An aspartate on one strand of the target, a HicA family toxin from a type II toxin-antitoxin system of an Anaerolineae bacterium, is the landmark of this site. The binder is a 124-residue nanobody, numbered sequentially along its chain, as is the target. All structures and binding outcomes here are computed predictions, and none comes from an assay.

Target: MSKRAKRLQRIRQNPRNVSLRELQAVLEDFGFVLDRSSGSHHSFVGTINGEAVLLTIPLAHPLKAVYVKQALALIDQVVDESDEEVDEEAAHDQE

Starting nanobody: QVQLVESGGGLVQPGGSLRLSCAASGFTFSDYSMGWFRQDPGKEREFVAALTGSSGITAYADSVKGRFTISRDNAKNTLYLQMNNPKPEDTAVYYCARIDGSGIISDQGAYDYWGQGTQVTVSS

Here is the predicted structure of the unmutated complex.
């Protein structure tokens, strides 16, 4: 299981205990880029089916689970868009 | 209070050009992604173009790609739509709009504030 696959799985298993740094790393792994950061919010831009998508996350420690789940739903669409089968990663690629 | 005021609409001939402006006030303009939509009477609003906040990412409807250009001037709190080579099917009321959250930037449901609109008429 790759490092990004392990990170994604950990977040899916416990979305109530996720830091901004962890979620940002996963978002960036799947092609999202930071668009705006303020003292109260971070916004990311990604692409789903050729459409630009904005994800705005209110800062909290840990992040509120509703926003973590929203990010995971977008990442799931990115995975499906790549036309890969939805498998747990079979290749073990340690970083 | 958030205000968006469109201007620059009017009559234009096919193959000409027109630039729409959207003056923004009541919020920190540079922090927000913005878009243009258009609407004929009795129809749903149609996405035209969007521009993100600081990342500079643009999106265009297929019907306007290569002809329209979205841009912004953060110092003037103004969003622009440059309309080159307009066609009769571009005739519509054009609306400026702001995103304040999450969503697909081509989806009108992602936009929380809208201007009053400016009419563009492309003569045939």
């Amino acid at each position: 299981m790759s490092k990004r696959a392990k990170r994604l799985q950990r977040i899916r298993q416990n979305p109530r205990n996720v830091s901004l740094r962890e979620l940002q790393a996963v978002l960036e792994d799947f092609g999202f880029v930071l668009d705006r950061s303020s003292g109260s919010h971070h916004s990311f831009v990604g692409t789903i089916n050729g459409e630009a998508v904005l994800l705005t996350i209110p800062l909290a420690h840990p992040l509120k689970a509703v926003y973590v789940k929203q990010a995971l739903a977008l990442i799931d669409q990115v995975v499906d868009e790549s036309d890969e089968e939805v498998d747990e990663e079979a290749a073990h690629d340690q970083e | 209070q958030v205000q968006l005021v469109e201007s620059g609409g009017g009559l234009v001939q096919p193959g000409g050009s027109l630039r729409l402006s959207c003056a923004a006030s009541g919020f920190t303009f540079s922090d927000y992604s913005m878009g243009w939509f258009r609407q004929d009477p009795g129809k749903e609003r149609e996405f035209v173009a969007a521009l993100t906040g600081s990342s500079g990412i643009t999106a265009y409807a297929d019907s306007v790609k290569g002809r329209f250009t979205i841009s912004r001037d953060n110092a003037k709190n103004t969003l622009y739509l440059q309309m080159n080579n307009p066609k009769p099917e571009d005739t519509a009321v054009y609306y400026c709009a702001r995103i304040d959250g999450s969503g697909i930037i081509s989806d009108q449901g992602a936009y929380d504030y809208w201007g009053q609109g400016t009419q563009v008429t492309v003569s045939s």

At the start, the nanobody's CDR2 loop surrounds that aspartate, D35, with hydrogen bonds, and CDR1 touches the neighbouring R36. CDR3 runs along target residues E51 to T56. Each round alters the incumbent, the best design so far, and is compared with it.

The first round's G101->E variant, in CDR3, is predicted to bind more weakly than the incumbent. The glycine backbone hydrogen-bonds to target T56, whereas the glutamate loses that bond and only grazes target L54 and T56. A side chain here probably hinders the loop's close approach. The glycine stays.

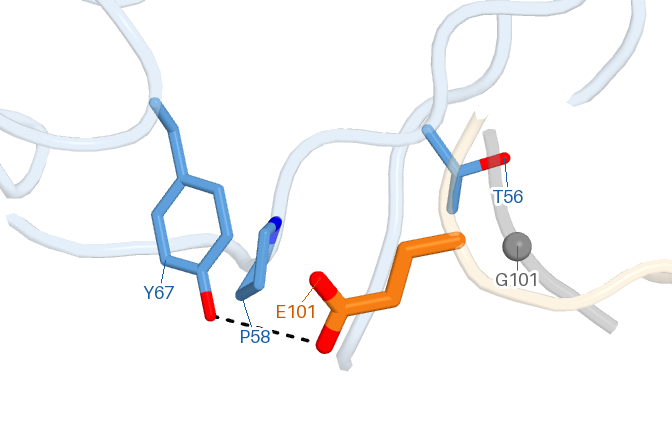
G101->E near target T56, P58 and Y67, with the old side chain gray, the new one orange and target residues blue. The close-ups each come from a single predicted structure, whose polar contacts are dashed; only those that persist from model to model count as bonds in the text.

What S54->R in CDR2 does to predicted binding is improve it. The serine bonds to target D35 through both backbone and side chain. The arginine holds D35 through backbone hydrogen bonds and packs against it, without forming a salt bridge. Elsewhere, binder Y32 and D100 engage target R36, so the benefit may be partly indirect. The change is carried forward.

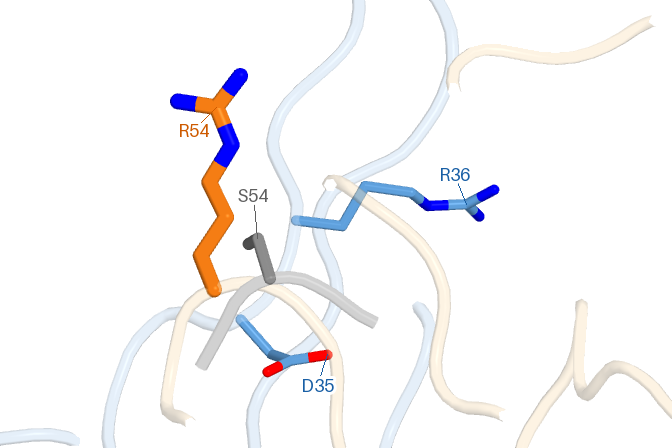
S54->R beside target D35 and R36.

Swapped into the incumbent, S33->V in CDR1 boosts modelled binding. The serine's hydrogen bond to target D35 gives way to valine packing on target L54. Target R36 also changes partners, releasing binder Y32 and D100 for a salt bridge with binder D31. With CDR2 already supplying D35 with hydrogen bonds, a nonpolar contact seems the better use of this position. The valine is kept.

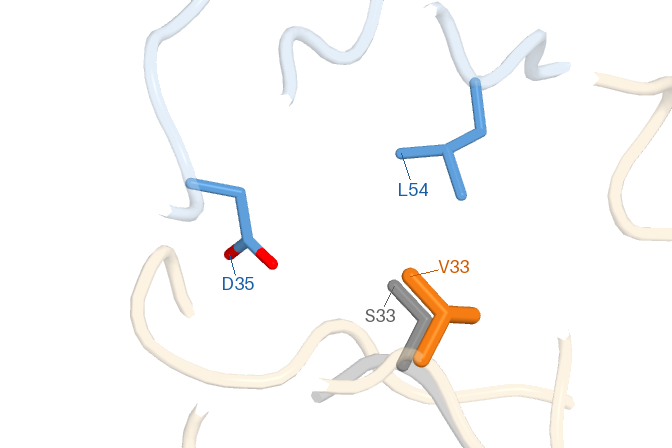
S33->V with target D35 and L54.

With T52->L in CDR2, the nanobody is predicted to bind worse. The threonine hydrogen-bonds to target D35 and packs on target V45. Leucine touches both but cannot make the bond, and binder I57 loses its own contact with V45, which suggests crowding. The threonine remains.

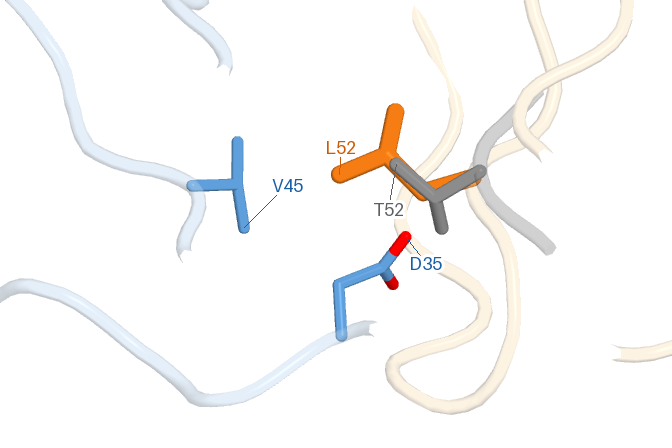
T52->L with target D35 and V45.

When it comes to I104->Y/I105->L in CDR3, computed binding gets better. At binder position 104, isoleucine touches only target E51, while the larger tyrosine also covers I48 and V53. At 105, leucine keeps the backbone bond and packing with target A52 and extends to V53 and L54. Broader coverage of this largely nonpolar surface is the likely reason, though the credit cannot be divided between the changes. Both join the incumbent.

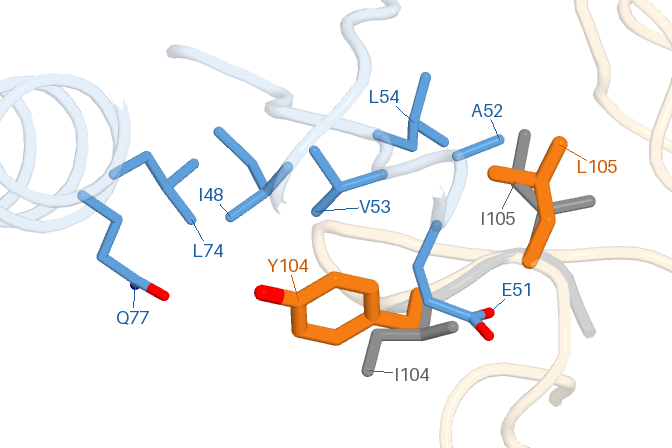
I104->Y/I105->L with target I48, E51, A52, V53 and L54.

The T52->L/S55->R variant, in CDR2, is expected to bind far more weakly than the incumbent. Binder S55 hydrogen-bonds to target D35 through backbone and side chain. Arginine gives up those bonds, lying against target V33 and D35 and bonding to the backbone of L34. The leucine again touches D35 and V45 while binder I57 loses V45, and binder D31 loses its polar links to target R36 and S38. Losing the serine probably adds to the damage, but leucine alone was already unfavourable. Neither is kept.

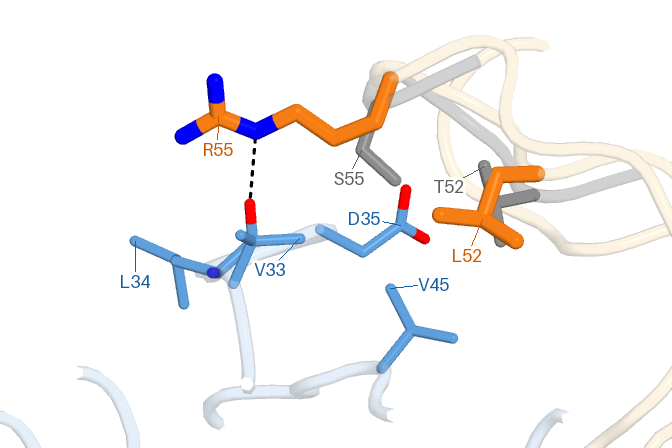
T52->L/S55->R with target V33, L34, D35 and V45.

What I99->G in CDR3 does to predicted binding is reduce it. Isoleucine rests on target L54, which glycine can hardly reach. Binder L105 also loses target V53, binder S106 loses its hydrogen bond to target E51, and target R36 switches from binder D31 back to Y32 and D100. The isoleucine may brace the loop as well as cover L54, and it stays.

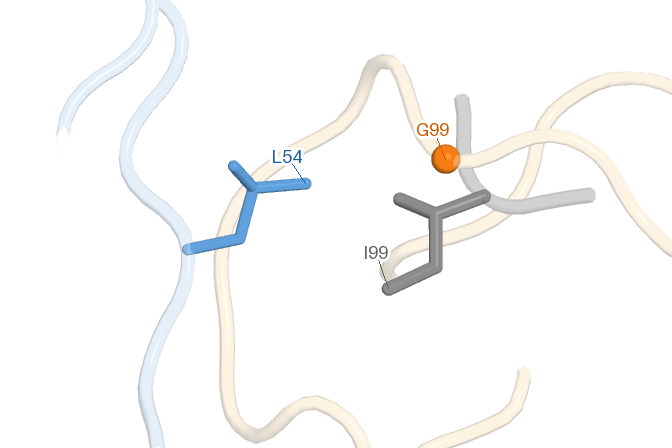
I99->G beside target L54.

Swapped into the incumbent, I57->V in CDR2 leaves modelled binding about the same. Isoleucine contacts target V33 and V45, and the shorter valine keeps only V45. The reach to target V33 appears dispensable, but with nothing gained, the incumbent stands.

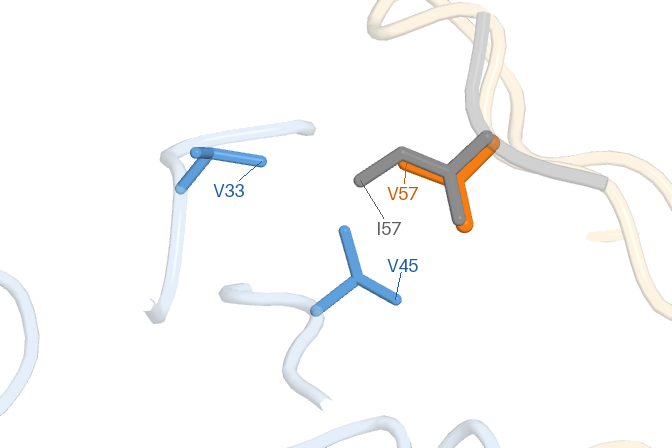
I57->V with target V33 and V45.

With G101->M/G103->I in CDR3, the nanobody is predicted to bind far worse. In the incumbent, these glycines make backbone hydrogen bonds to target T56 and L54, respectively. The variant has no reliable placement on the target, so its contacts cannot be interpreted. Bulky side chains may stop the loop from lying along the strand, though this round cannot assign the blame to either. Both are dropped.

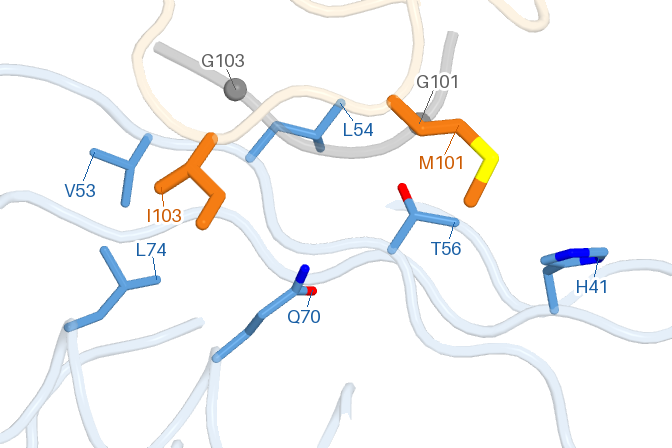
G101->M/G103->I near target H41, V53, L54, T56, Q70 and L74.

When it comes to G103->M alone, computed binding gets much worse. Methionine retains the backbone pairing with target L54 but adds no packing, and binder G101 loses its bond to target T56. The loop may have to shift to accommodate the side chain. Glycine is retained.

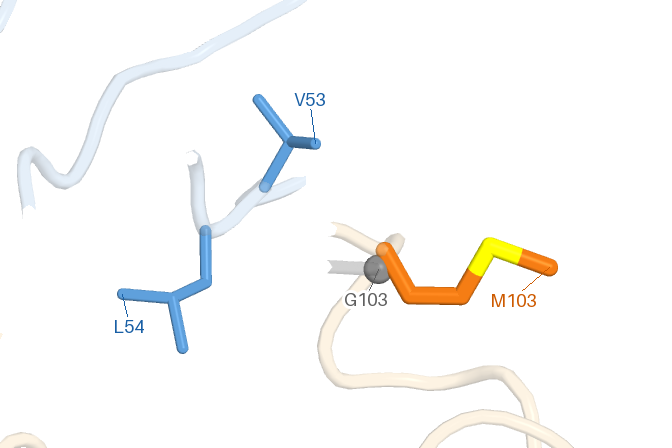
G103->M beside target V53 and L54.

The T52->S variant is expected to bind on par with the incumbent. In the current model, the threonine packs on target V45 and no longer bonds to D35. Serine trades that packing for a hydrogen bond to D35. Together with the leucine result, this suggests that a small hydroxyl-bearing residue suits the position through either contact. The incumbent is unchanged.

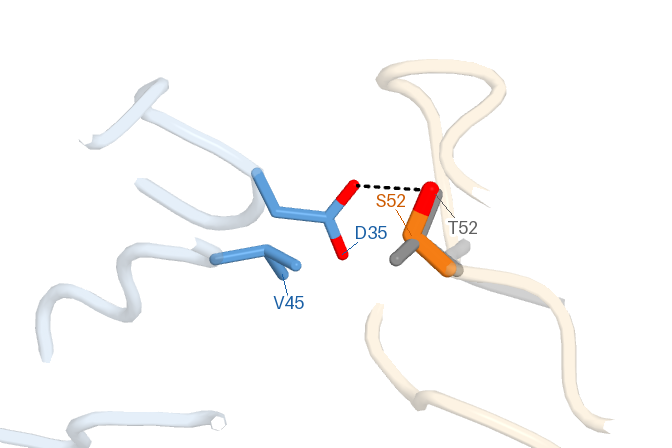
T52->S with target D35 and V45.

What V33->I/Y104->H, spanning CDR1 and CDR3, does to predicted binding is reduce it sharply. Isoleucine packs on target L54 as valine does. Histidine keeps target V53 but loses the tyrosine's contacts with I48 and E51, and the salt bridge between binder D31 and target R36 disappears. The smaller, more polar ring is a plausible cause, although the isoleucine could also contribute. Neither change is adopted.

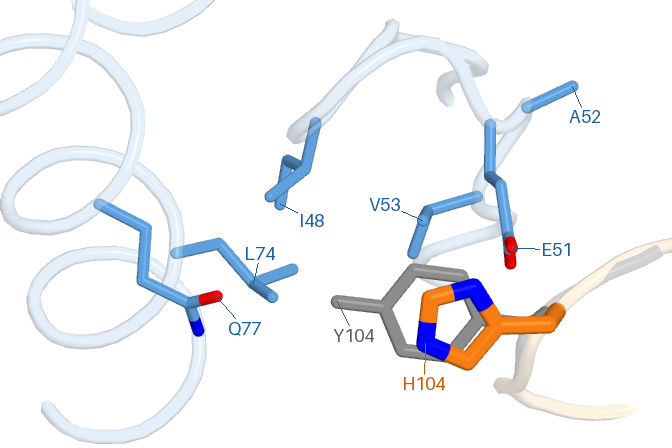
The Y104->H change with target I48, E51, A52, V53, L74 and Q77.

Swapped into the incumbent, G53->R in CDR2 does not appreciably alter modelled binding. The backbone bond to target D35 survives, and arginine adds packing and a salt bridge there, while binder R54 gains a backbone pairing with D35. However, the new side chain also lies against the like-charged target R36. Binder D31 loses target S38, and binder L105 loses target V53 and L54. Gains and losses seem to cancel, and glycine stays.

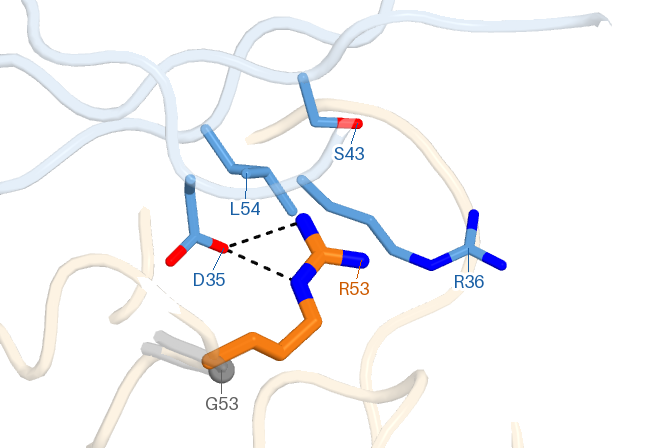
G53->R with target D35, R36, S43 and L54.

With S102->L/L105->V in CDR3, the nanobody is predicted to bind much worse. Leucine at 102 keeps the serine's contact with target L55 and reaches Q70, but has no hydroxyl to bond to the backbone of T56. Valine at 105 still pairs with and packs on target A52, yet falls short of V53 and L54. Either loss could matter, and both changes are discarded.

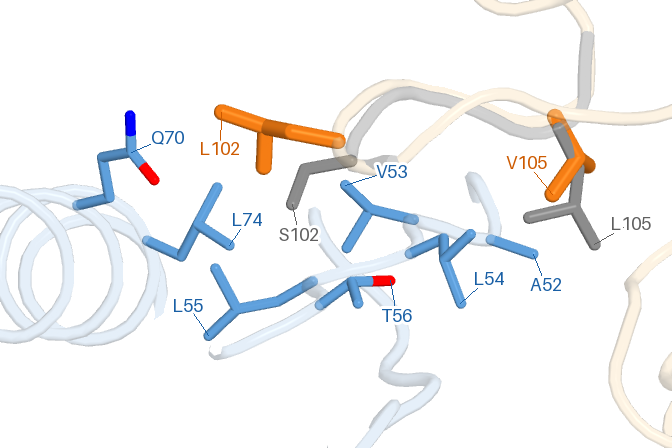
S102->L/L105->V with target A52, V53, L54, L55, T56 and Q70.

When it comes to L105->Q, computed binding gets far worse. Glutamine preserves the backbone bond to target A52 but loses the leucine's packing on A52, V53 and L54. New contacts from binder T52 to target D35 and from binder Y104 to target Q77 do not make up for it. A polar amide seems a poor match for this nonpolar patch, so leucine remains.

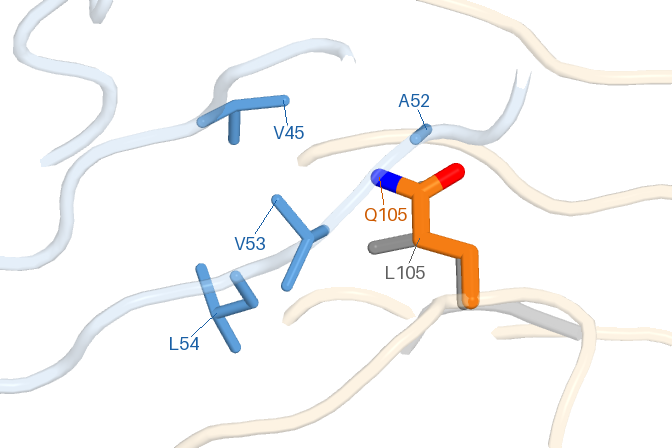
L105->Q with target V45, A52, V53 and L54.

The G103->E variant shows weaker predicted binding than the incumbent. The backbone pairing with target L54 is intact, so the contacts do not explain the drop. Since methionine also fares poorly, the position may need glycine's small size or backbone freedom. The change is not kept.

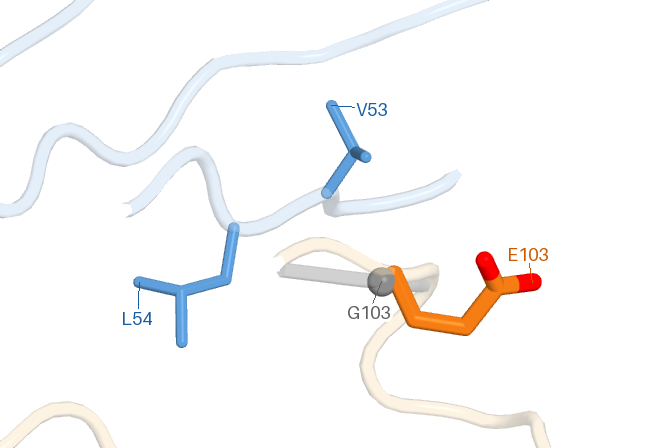
G103->E beside target V53 and L54.

The best design overall carries S33->V/S54->R/I104->Y/I105->L. It is predicted to bind far better than the starting nanobody, and its interface is modelled with confidence.

Final nanobody: QVQLVESGGGLVQPGGSLRLSCAASGFTFSDYVMGWFRQDPGKEREFVAALTGRSGITAYADSVKGRFTISRDNAKNTLYLQMNNPKPEDTAVYYCARIDGSGYLSDQGAYDYWGQGTQVTVSS

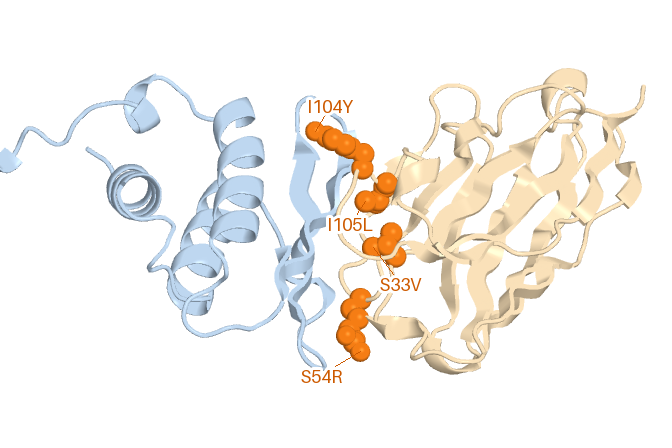
The whole final complex, with the target pale blue, the binder pale orange and side chains that differ from the start as orange spheres.

The predictions favor a CDR3 that lies close along the target strand from A52 to T56, held by backbone hydrogen bonds from binder positions 101, 103 and 105. Glycine is preferred at 101 and 103, where every replacement tried fares worse, and the best design keeps the serine at 102 that bonds to the T56 backbone. Around that strand, the models reward nonpolar coverage: binder V33 and I99 on target L54, binder L105 across target A52, V53 and L54, and a large aromatic, binder Y104, over target I48, E51 and V53.

At target D35, the predictions favor hydrogen bonds from CDR2, with a small hydroxyl-bearing residue at binder position 52, arginine at 54 and serine retained at 55. Isoleucine or valine at binder 57 covers target V45, and binder D31 complements target R36. An extra positive charge at binder 53 brings no net gain. The models argue against bulk at 52, side chains at 101 or 103, stripping the side chain from 99, and a polar residue at 105.